# Mutating a nanobody against an Endozoicomonas NlpC/P60 protein

The target was an NlpC/P60 domain-containing protein from an unclassified Endozoicomonas.

Target sequence: MNIIPYLDRYWKKGEYDCWSLVREVYRQEAGIDLPVIVVDVDNLRDVLRAFTDEHNLSCWHPVPEPEHLCLAFFSPGRHHTTHCGIWLDIADGRFLHLPRNSFTVCEDRQGLERGGWVNPSFYRYSASSGVS

Starting nanobody, numbered sequentially along the chain: QVQLAESGGGLVQAGGSLRLSCAASGRTSDIHAMGWFRQAPGKERDFVAGISLRRGKTYYADSVKGRFTITRDNYKNTLYLQMDSLKPEDTAVYYCKGDLLRIETPRVDTVWGQGTLVTVSS

Modelled complex:
């Protein structure tokens, strides 16, 4: 997978955030249109509500180890905010994500930990069945 | 290895103009994006302006849009920030940031300059 097209994205509150990057990658790389979630990613309750919505919950399945294009979710820690990104099966694992006040970052697990992003949870996307 | 060096800071009266420079040296071909940030005493470092080197697209904080202009001279590997209509609230240490693509790994690394002080008097 070529990450270069995604590196030009810059974070902007209310316009383009970590979820916006995930949506773009899923559309371009997998042909999947994930829903727009207009939430304050600095507010854990709003992010949790978006992920626990019945439609979203039925599409996202936790996995014990990361898989290509799976969602990586970071609960609040040193940064005091929630965050998300994508795990890529390239070079023994890379996280593609968009932190606040930044262009897109691509880094390994050690790079994430240096930036204060620890203990990611991983989720696989599966489209809902035809019975909705 | 990439190094960034800011210059052009100083004291200026409100309504005045100032131009900051950020000279990049070393493996500058790794740079894919650059930006300006500022930090007032007791505050967090805030975004001011950014530029993507691949597309040349620019981004501005709402507080500086229309007053500040970010540009880059690819030949000189130098980033500029033209600051017009300066206000006392623009007083801060201004930092240059570079985002480096290590294409072989791949990985994006961040590098910062040491900062240059801008003081805007009323």

All the structures and binding effects here came from computation, and none from measurement.

## D99S

The first trial changed D99, in the binder's CDR3, which only grazed the target's F103. It was D99S that was evaluated, and the result was a far looser predicted binder than the starting design. No reliable pose emerged, and so faint a contact did not explain the loss.

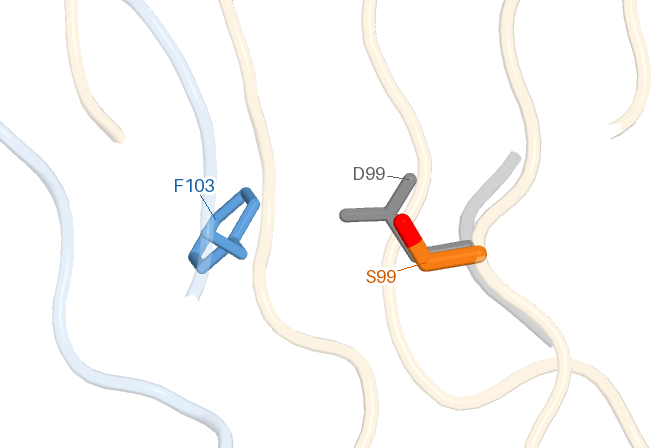
D99S beside the target's F103, with the old side chain in gray, the new one in orange and the target in blue. Here and below, any dashes link polar atoms that lie close in one sampled model; the description keeps to bonds found in a majority of the models.

## S52A

In CDR2, S52 lay against the target's D8 and hydrogen-bonded to it. When S52A went into the binder, predicted affinity rose, and this became the running best. Alanine still touched D8, without the hydrogen bond, while the binder's R55 stopped packing there. Perhaps the hydroxyl's bond had not repaid the cost of shedding its water.

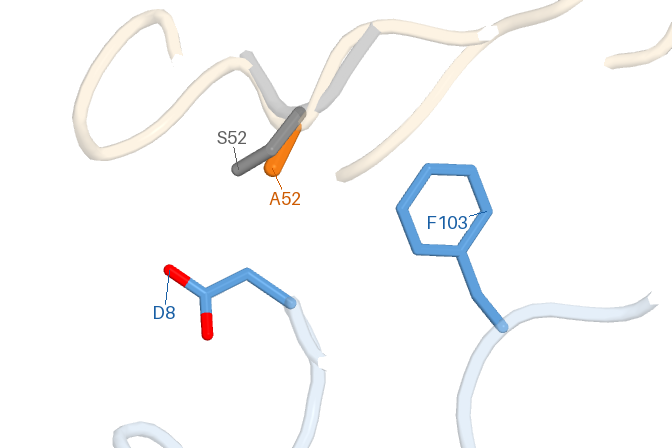
S52A with the target's D8 and F103.

## H32Y

H32, in CDR1, rested on the target's L7. Here's what H32Y did: it lowered predicted affinity. Tyrosine kept that contact and added a hydrogen bond to the target's T104 backbone, but the binder's V108 traded L7 for the target's V105. The larger ring may have disturbed its neighbor's fit.

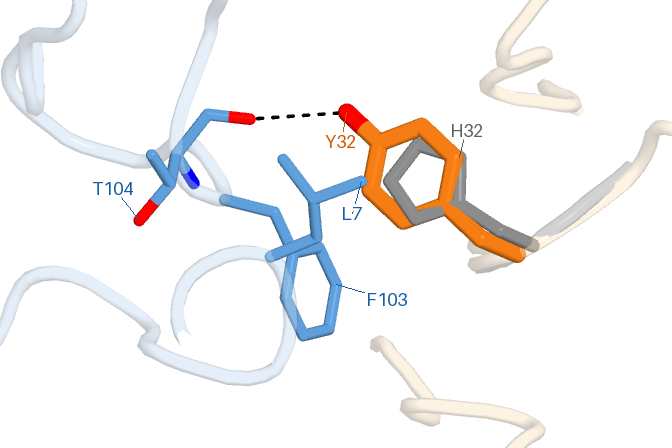
H32Y with the target's L7, F103 and T104.

## G50D

G50, in CDR2, just brushed the target's F103. Modelled binding under G50D was severely impaired. The binder could not be placed with confidence; plausibly, there was no room for a charged side chain beside that aromatic ring.

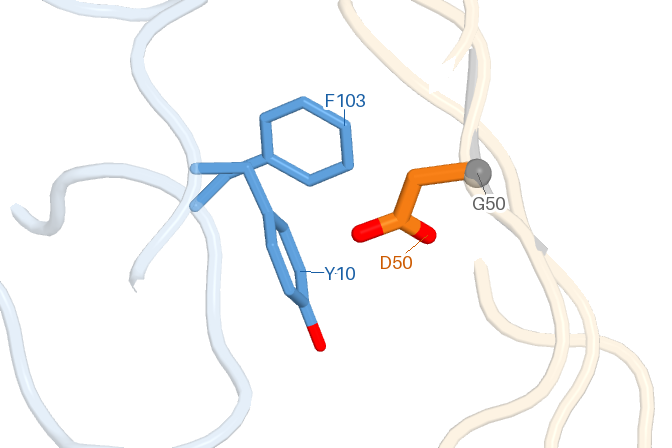
G50D laid onto the earlier design's pose, with the target's Y10 and F103.

## M34I

M34, in CDR1, also made only glancing contact with the target's F103. The outcome of M34I was no real change in predicted binding, and the running best kept methionine. Isoleucine had no lasting contact with the target, suggesting that this side chain contributed little to the interface.

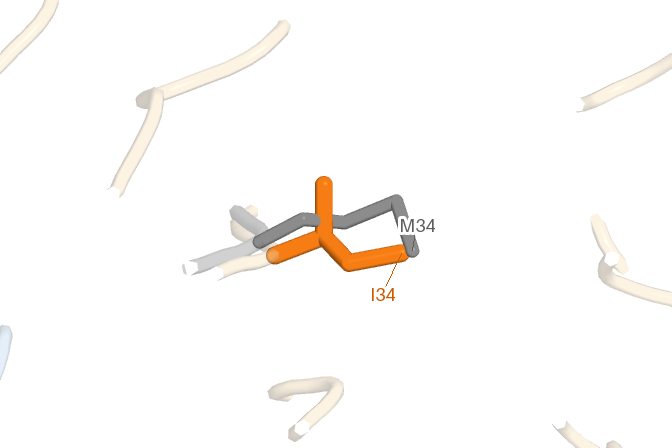
M34I, with no target residue near enough to draw.

## R54Y

In the running best, R54 of CDR2 leaned on the target's I4. It was R54Y that was tested, and the variant was predicted to bind far more loosely. Tyrosine touched both I4 and P5 on the target's helix, and the binder's V108 gained packing against the target's C106. Those contacts did not explain the drop, though losing a positive charge near the target's D8 might have mattered.

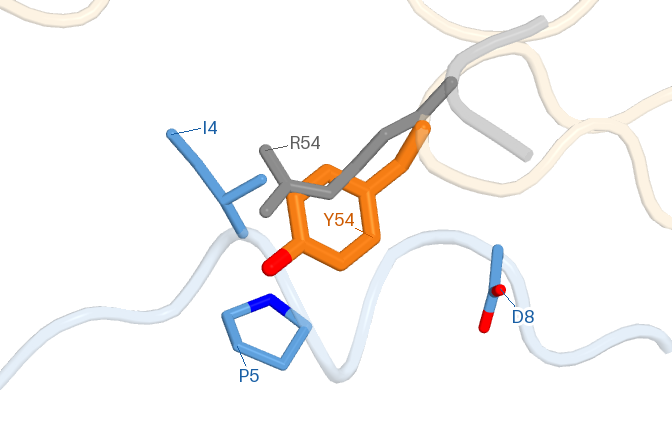
R54Y with the target's I4, P5 and D8.

## V108A

V108, in CDR3, sat against the target's L7 and shared a backbone-to-backbone hydrogen bond with its C106. When V108A was introduced, computed affinity fell sharply. No dependable pose was found. Alanine could in principle make the same backbone bond, so valine's branched side chain was probably needed to seat the loop.

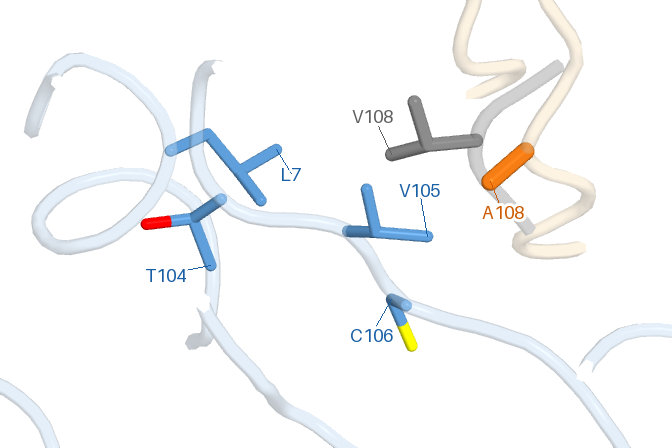
V108A laid onto the earlier design's pose, with the target's L7, T104, V105 and C106.

## R54I

This trial returned to the binder's R54 and its contact with the target's I4. Here's what R54I did: it greatly lowered predicted affinity. Isoleucine hardly reached I4. Like tyrosine, it was uncharged, which suggested that a hydrophobic surface could not replace arginine's long, charged side chain.

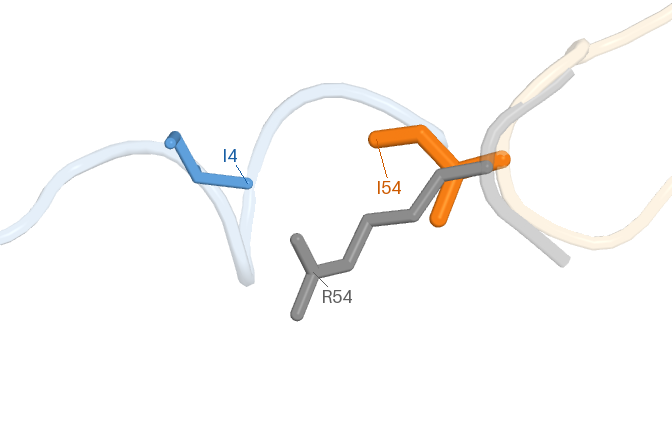
R54I with the target's I4.

## Y59F

Y59, in CDR2, nestled against the target's Y10 and F103 and hydrogen-bonded to its D8 backbone. Predicted binding under Y59F was preserved, and tyrosine stayed in the running best. Phenylalanine lost the hydrogen bond but kept both aromatic neighbors, so the ring appeared to matter more than the hydroxyl.

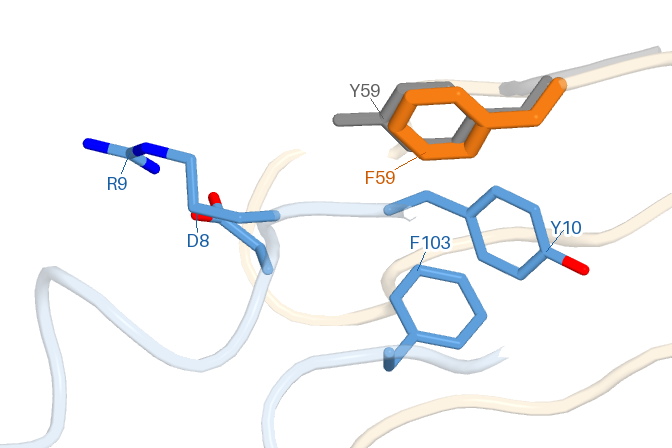
Y59F with the target's D8, R9, Y10 and F103.

## Y59I

Next, that same tyrosine, lying against the target's Y10 and F103, became isoleucine. The outcome of Y59I was a large loss of predicted binding. The pose was uncertain, but a short, branched side chain presumably could not cover those residues as a flat ring had.

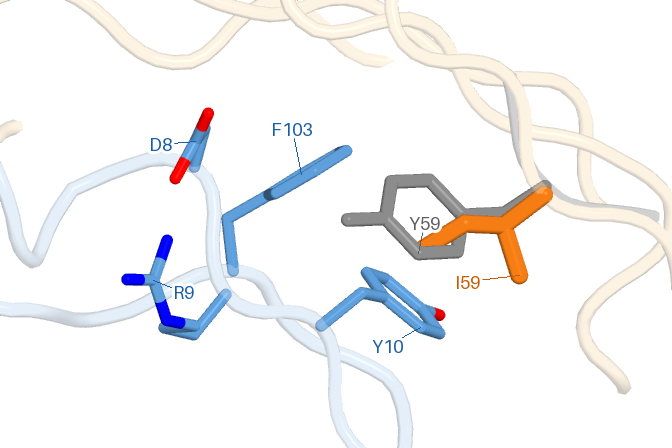
Y59I with the target's D8, R9, Y10 and F103.

## P106D

P106, in CDR3, touched the target's I3 and I90, while its backbone hydrogen-bonded to the target's R94. It was P106D that was evaluated, giving a much looser modelled binder than the running best. Aspartate retained I90 and the backbone bond but lost I3, and the binder's I103 came away from the target's I4. A charge likely suited this hydrophobic patch poorly, and proline's rigidity may have been missed too.

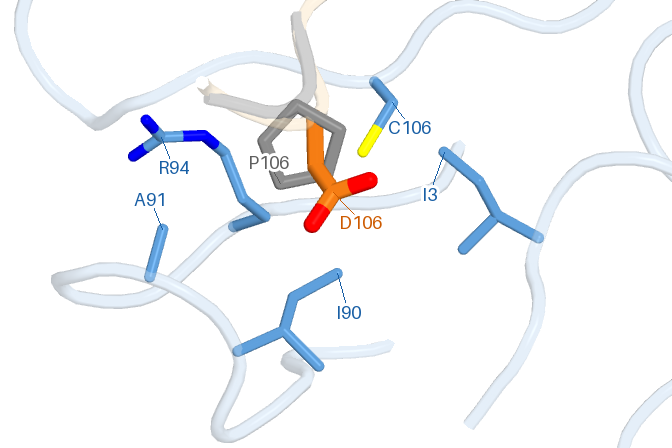
P106D with the target's I3, I90, A91, R94 and C106.

## V108D

The binder's V108 linked the target's L7 side chain and C106 backbone. When V108D was put in, predicted affinity dropped steeply. There was no trustworthy pose to inspect, but burying a carboxylate against leucine would be expected to be costly.

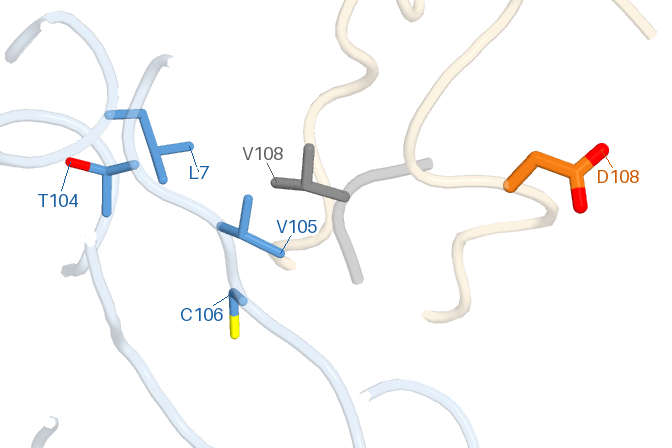
V108D laid onto the earlier design's pose, with the target's L7, T104, V105 and C106.

## Y59M

The binder's Y59 still contacted the target's D8, Y10 and F103. Here's what Y59M did: it cut computed affinity drastically. The binder found no convincing placement. With flexible methionine faring like isoleucine, and phenylalanine tolerated, the position seemed to need an aromatic ring.

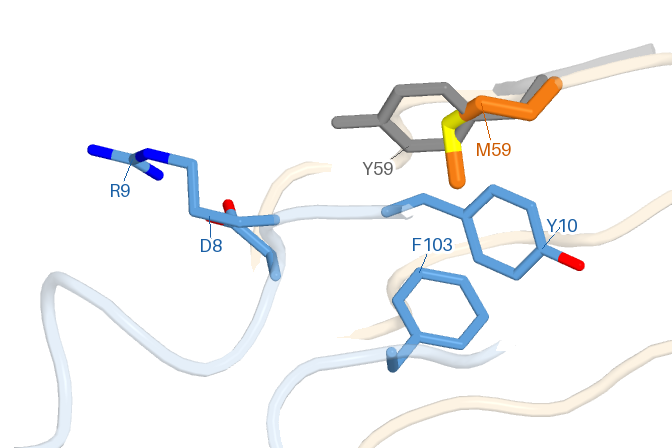
Y59M with the target's D8, R9, Y10 and F103.

## R107L

R107, in CDR3, merely skimmed the target's C106 and E107. Predicted binding under R107L was improved, and the mutation joined S52A in the running best.

Leucine settled against the target's R94, E107 and D108, and the binder's V108 gained packing with the target's V105 and C106. Elsewhere, the binder's R55 lost its salt bridge to the target's D8, and its L101 lost touch with the target's I4. Closer packing along the target's strand apparently outweighed those losses. Even charged residues have carbon stems that a leucine can lie against.

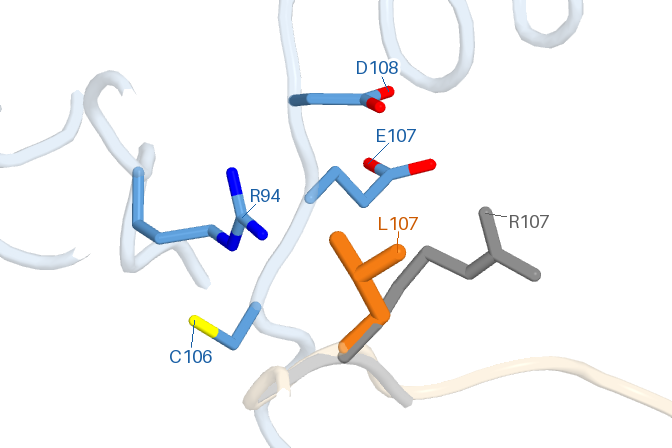
R107L with the target's R94, C106, E107 and D108.

## R54K

In this running best, R54 touched the target's I4 and formed a salt bridge with its D8. The outcome of R54K was a loss of predicted binding. Lysine made no persistent contact, although the binder's R55 regained its bridge to D8. Charge alone seemed insufficient: arginine's reach and broad guanidinium group probably counted as well.

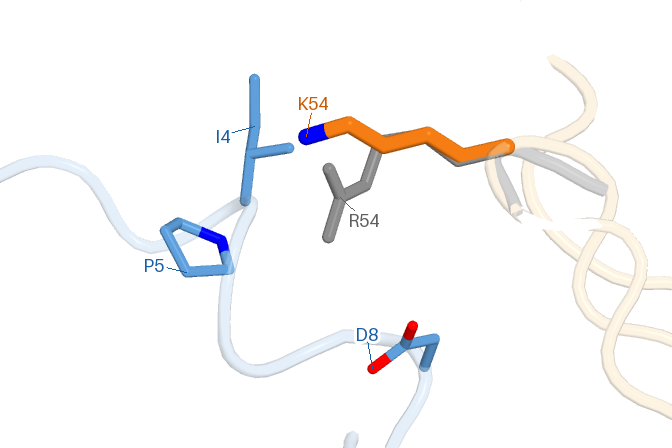
R54K with the target's I4, P5 and D8.

## V108T

The binder's V108 now lay against the target's L7, V105 and C106, with its backbone bond to C106 intact. It was V108T that was tested, and the result was a tighter predicted binder, which became the running best.

Threonine kept all those contacts and added a hydrogen bond to the C106 backbone, while the binder's R54 left the target's I4. Having nearly valine's shape, threonine likely preserved the fit while bringing a hydroxyl to a ready partner.

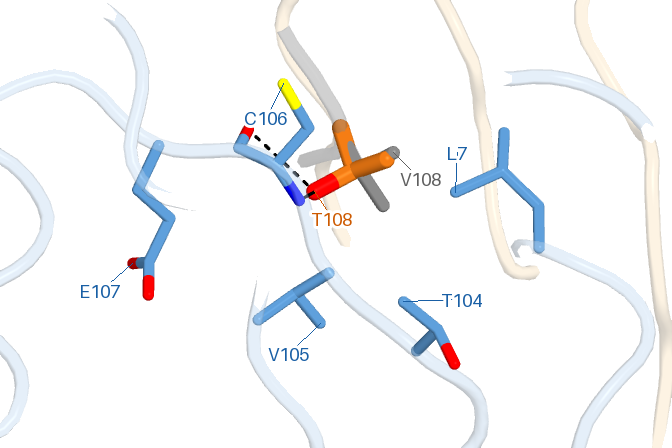
V108T with the target's L7 and T104 through E107.

## A52L

The binder's A52 sat against the target's D8. When A52L went in, predicted affinity fell a long way. Leucine touched D8 and reached the target's F103, and the binder's R55 bridged to D8 again. However, the binder's Y59 lost its bond to the D8 backbone, and its D62 lost a salt bridge with the target's K12. The extra bulk may have pushed this part of the binder out of position.

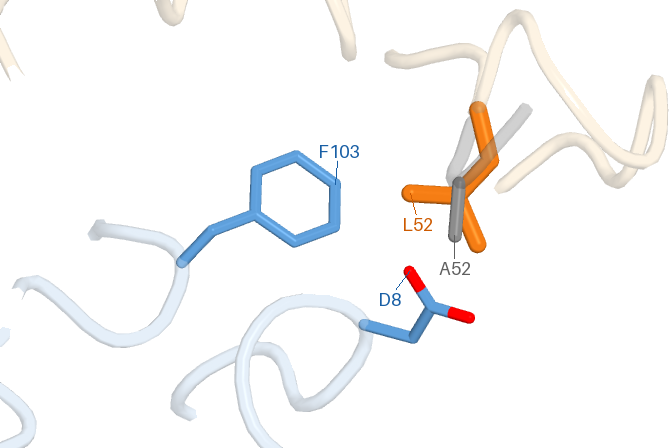
A52L with the target's D8 and F103.

## T108I

The binder's T108 contacted the target's L7, V105 and C106, bonding to the C106 backbone through both its own backbone and its hydroxyl. Modelled binding under T108I was impaired, so threonine stayed.

Isoleucine kept the packing and the backbone bond but had no hydroxyl to offer. The binder's P106 also lost its bond to the target's R94, while its F47 and R54 gained contacts with the target's N101 and I4, respectively. The lost hydrogen bonds probably mattered more than the added packing.

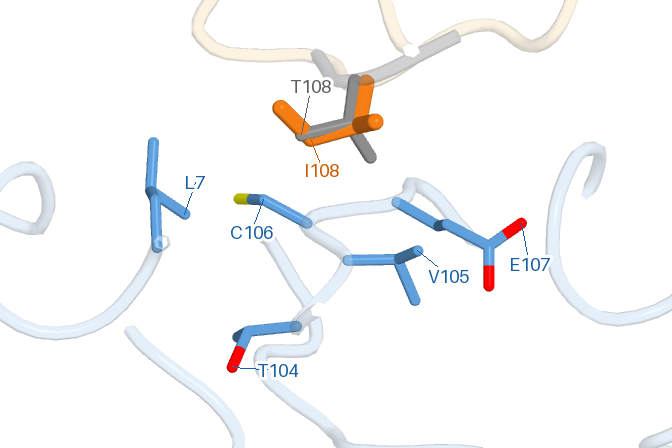
T108I with the target's L7 and T104 through E107.

## The final design and what the target wanted

The best design overall carried S52A, R107L and V108T, and was predicted to bind far better than the starting nanobody, with a confidently modelled interface.

Final sequence: QVQLAESGGGLVQAGGSLRLSCAASGRTSDIHAMGWFRQAPGKERDFVAGIALRRGKTYYADSVKGRFTITRDNYKNTLYLQMDSLKPEDTAVYYCKGDLLRIETPLTDTVWGQGTLVTVSS

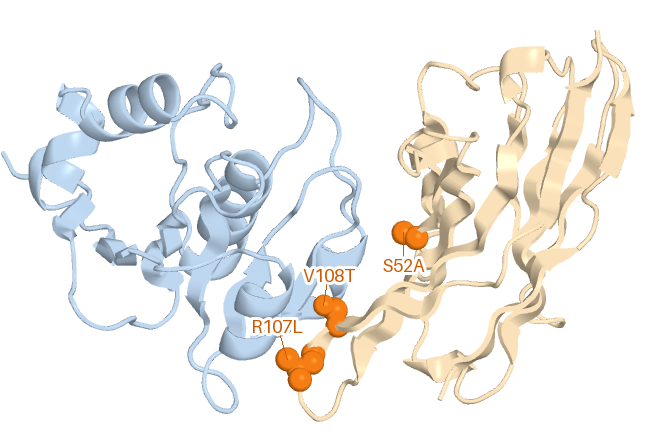
The whole final complex, with the target in pale blue, the binder in pale orange and the mutated side chains as orange spheres.

The predictions favored a CDR3 fitted closely to the target's strand around C106 and the nearby I3, L7 and I90. In the binder, that meant proline at 106, leucine at 107 and a compact, branched residue at 108, preferably threonine with its extra hydrogen bond.

In CDR2, they favored an aromatic ring at 59 against the target's Y10 and F103, arginine at 54 within reach of its D8, and small residues at 50 and 52, namely glycine and alanine. They also favored keeping the binder's D99, for reasons its contacts did not reveal.

They argued against aspartate at binder positions 50, 106 and 108, larger side chains at 32 and 52, trimming 108 to alanine, and giving up the ring at 59 or the arginine at 54.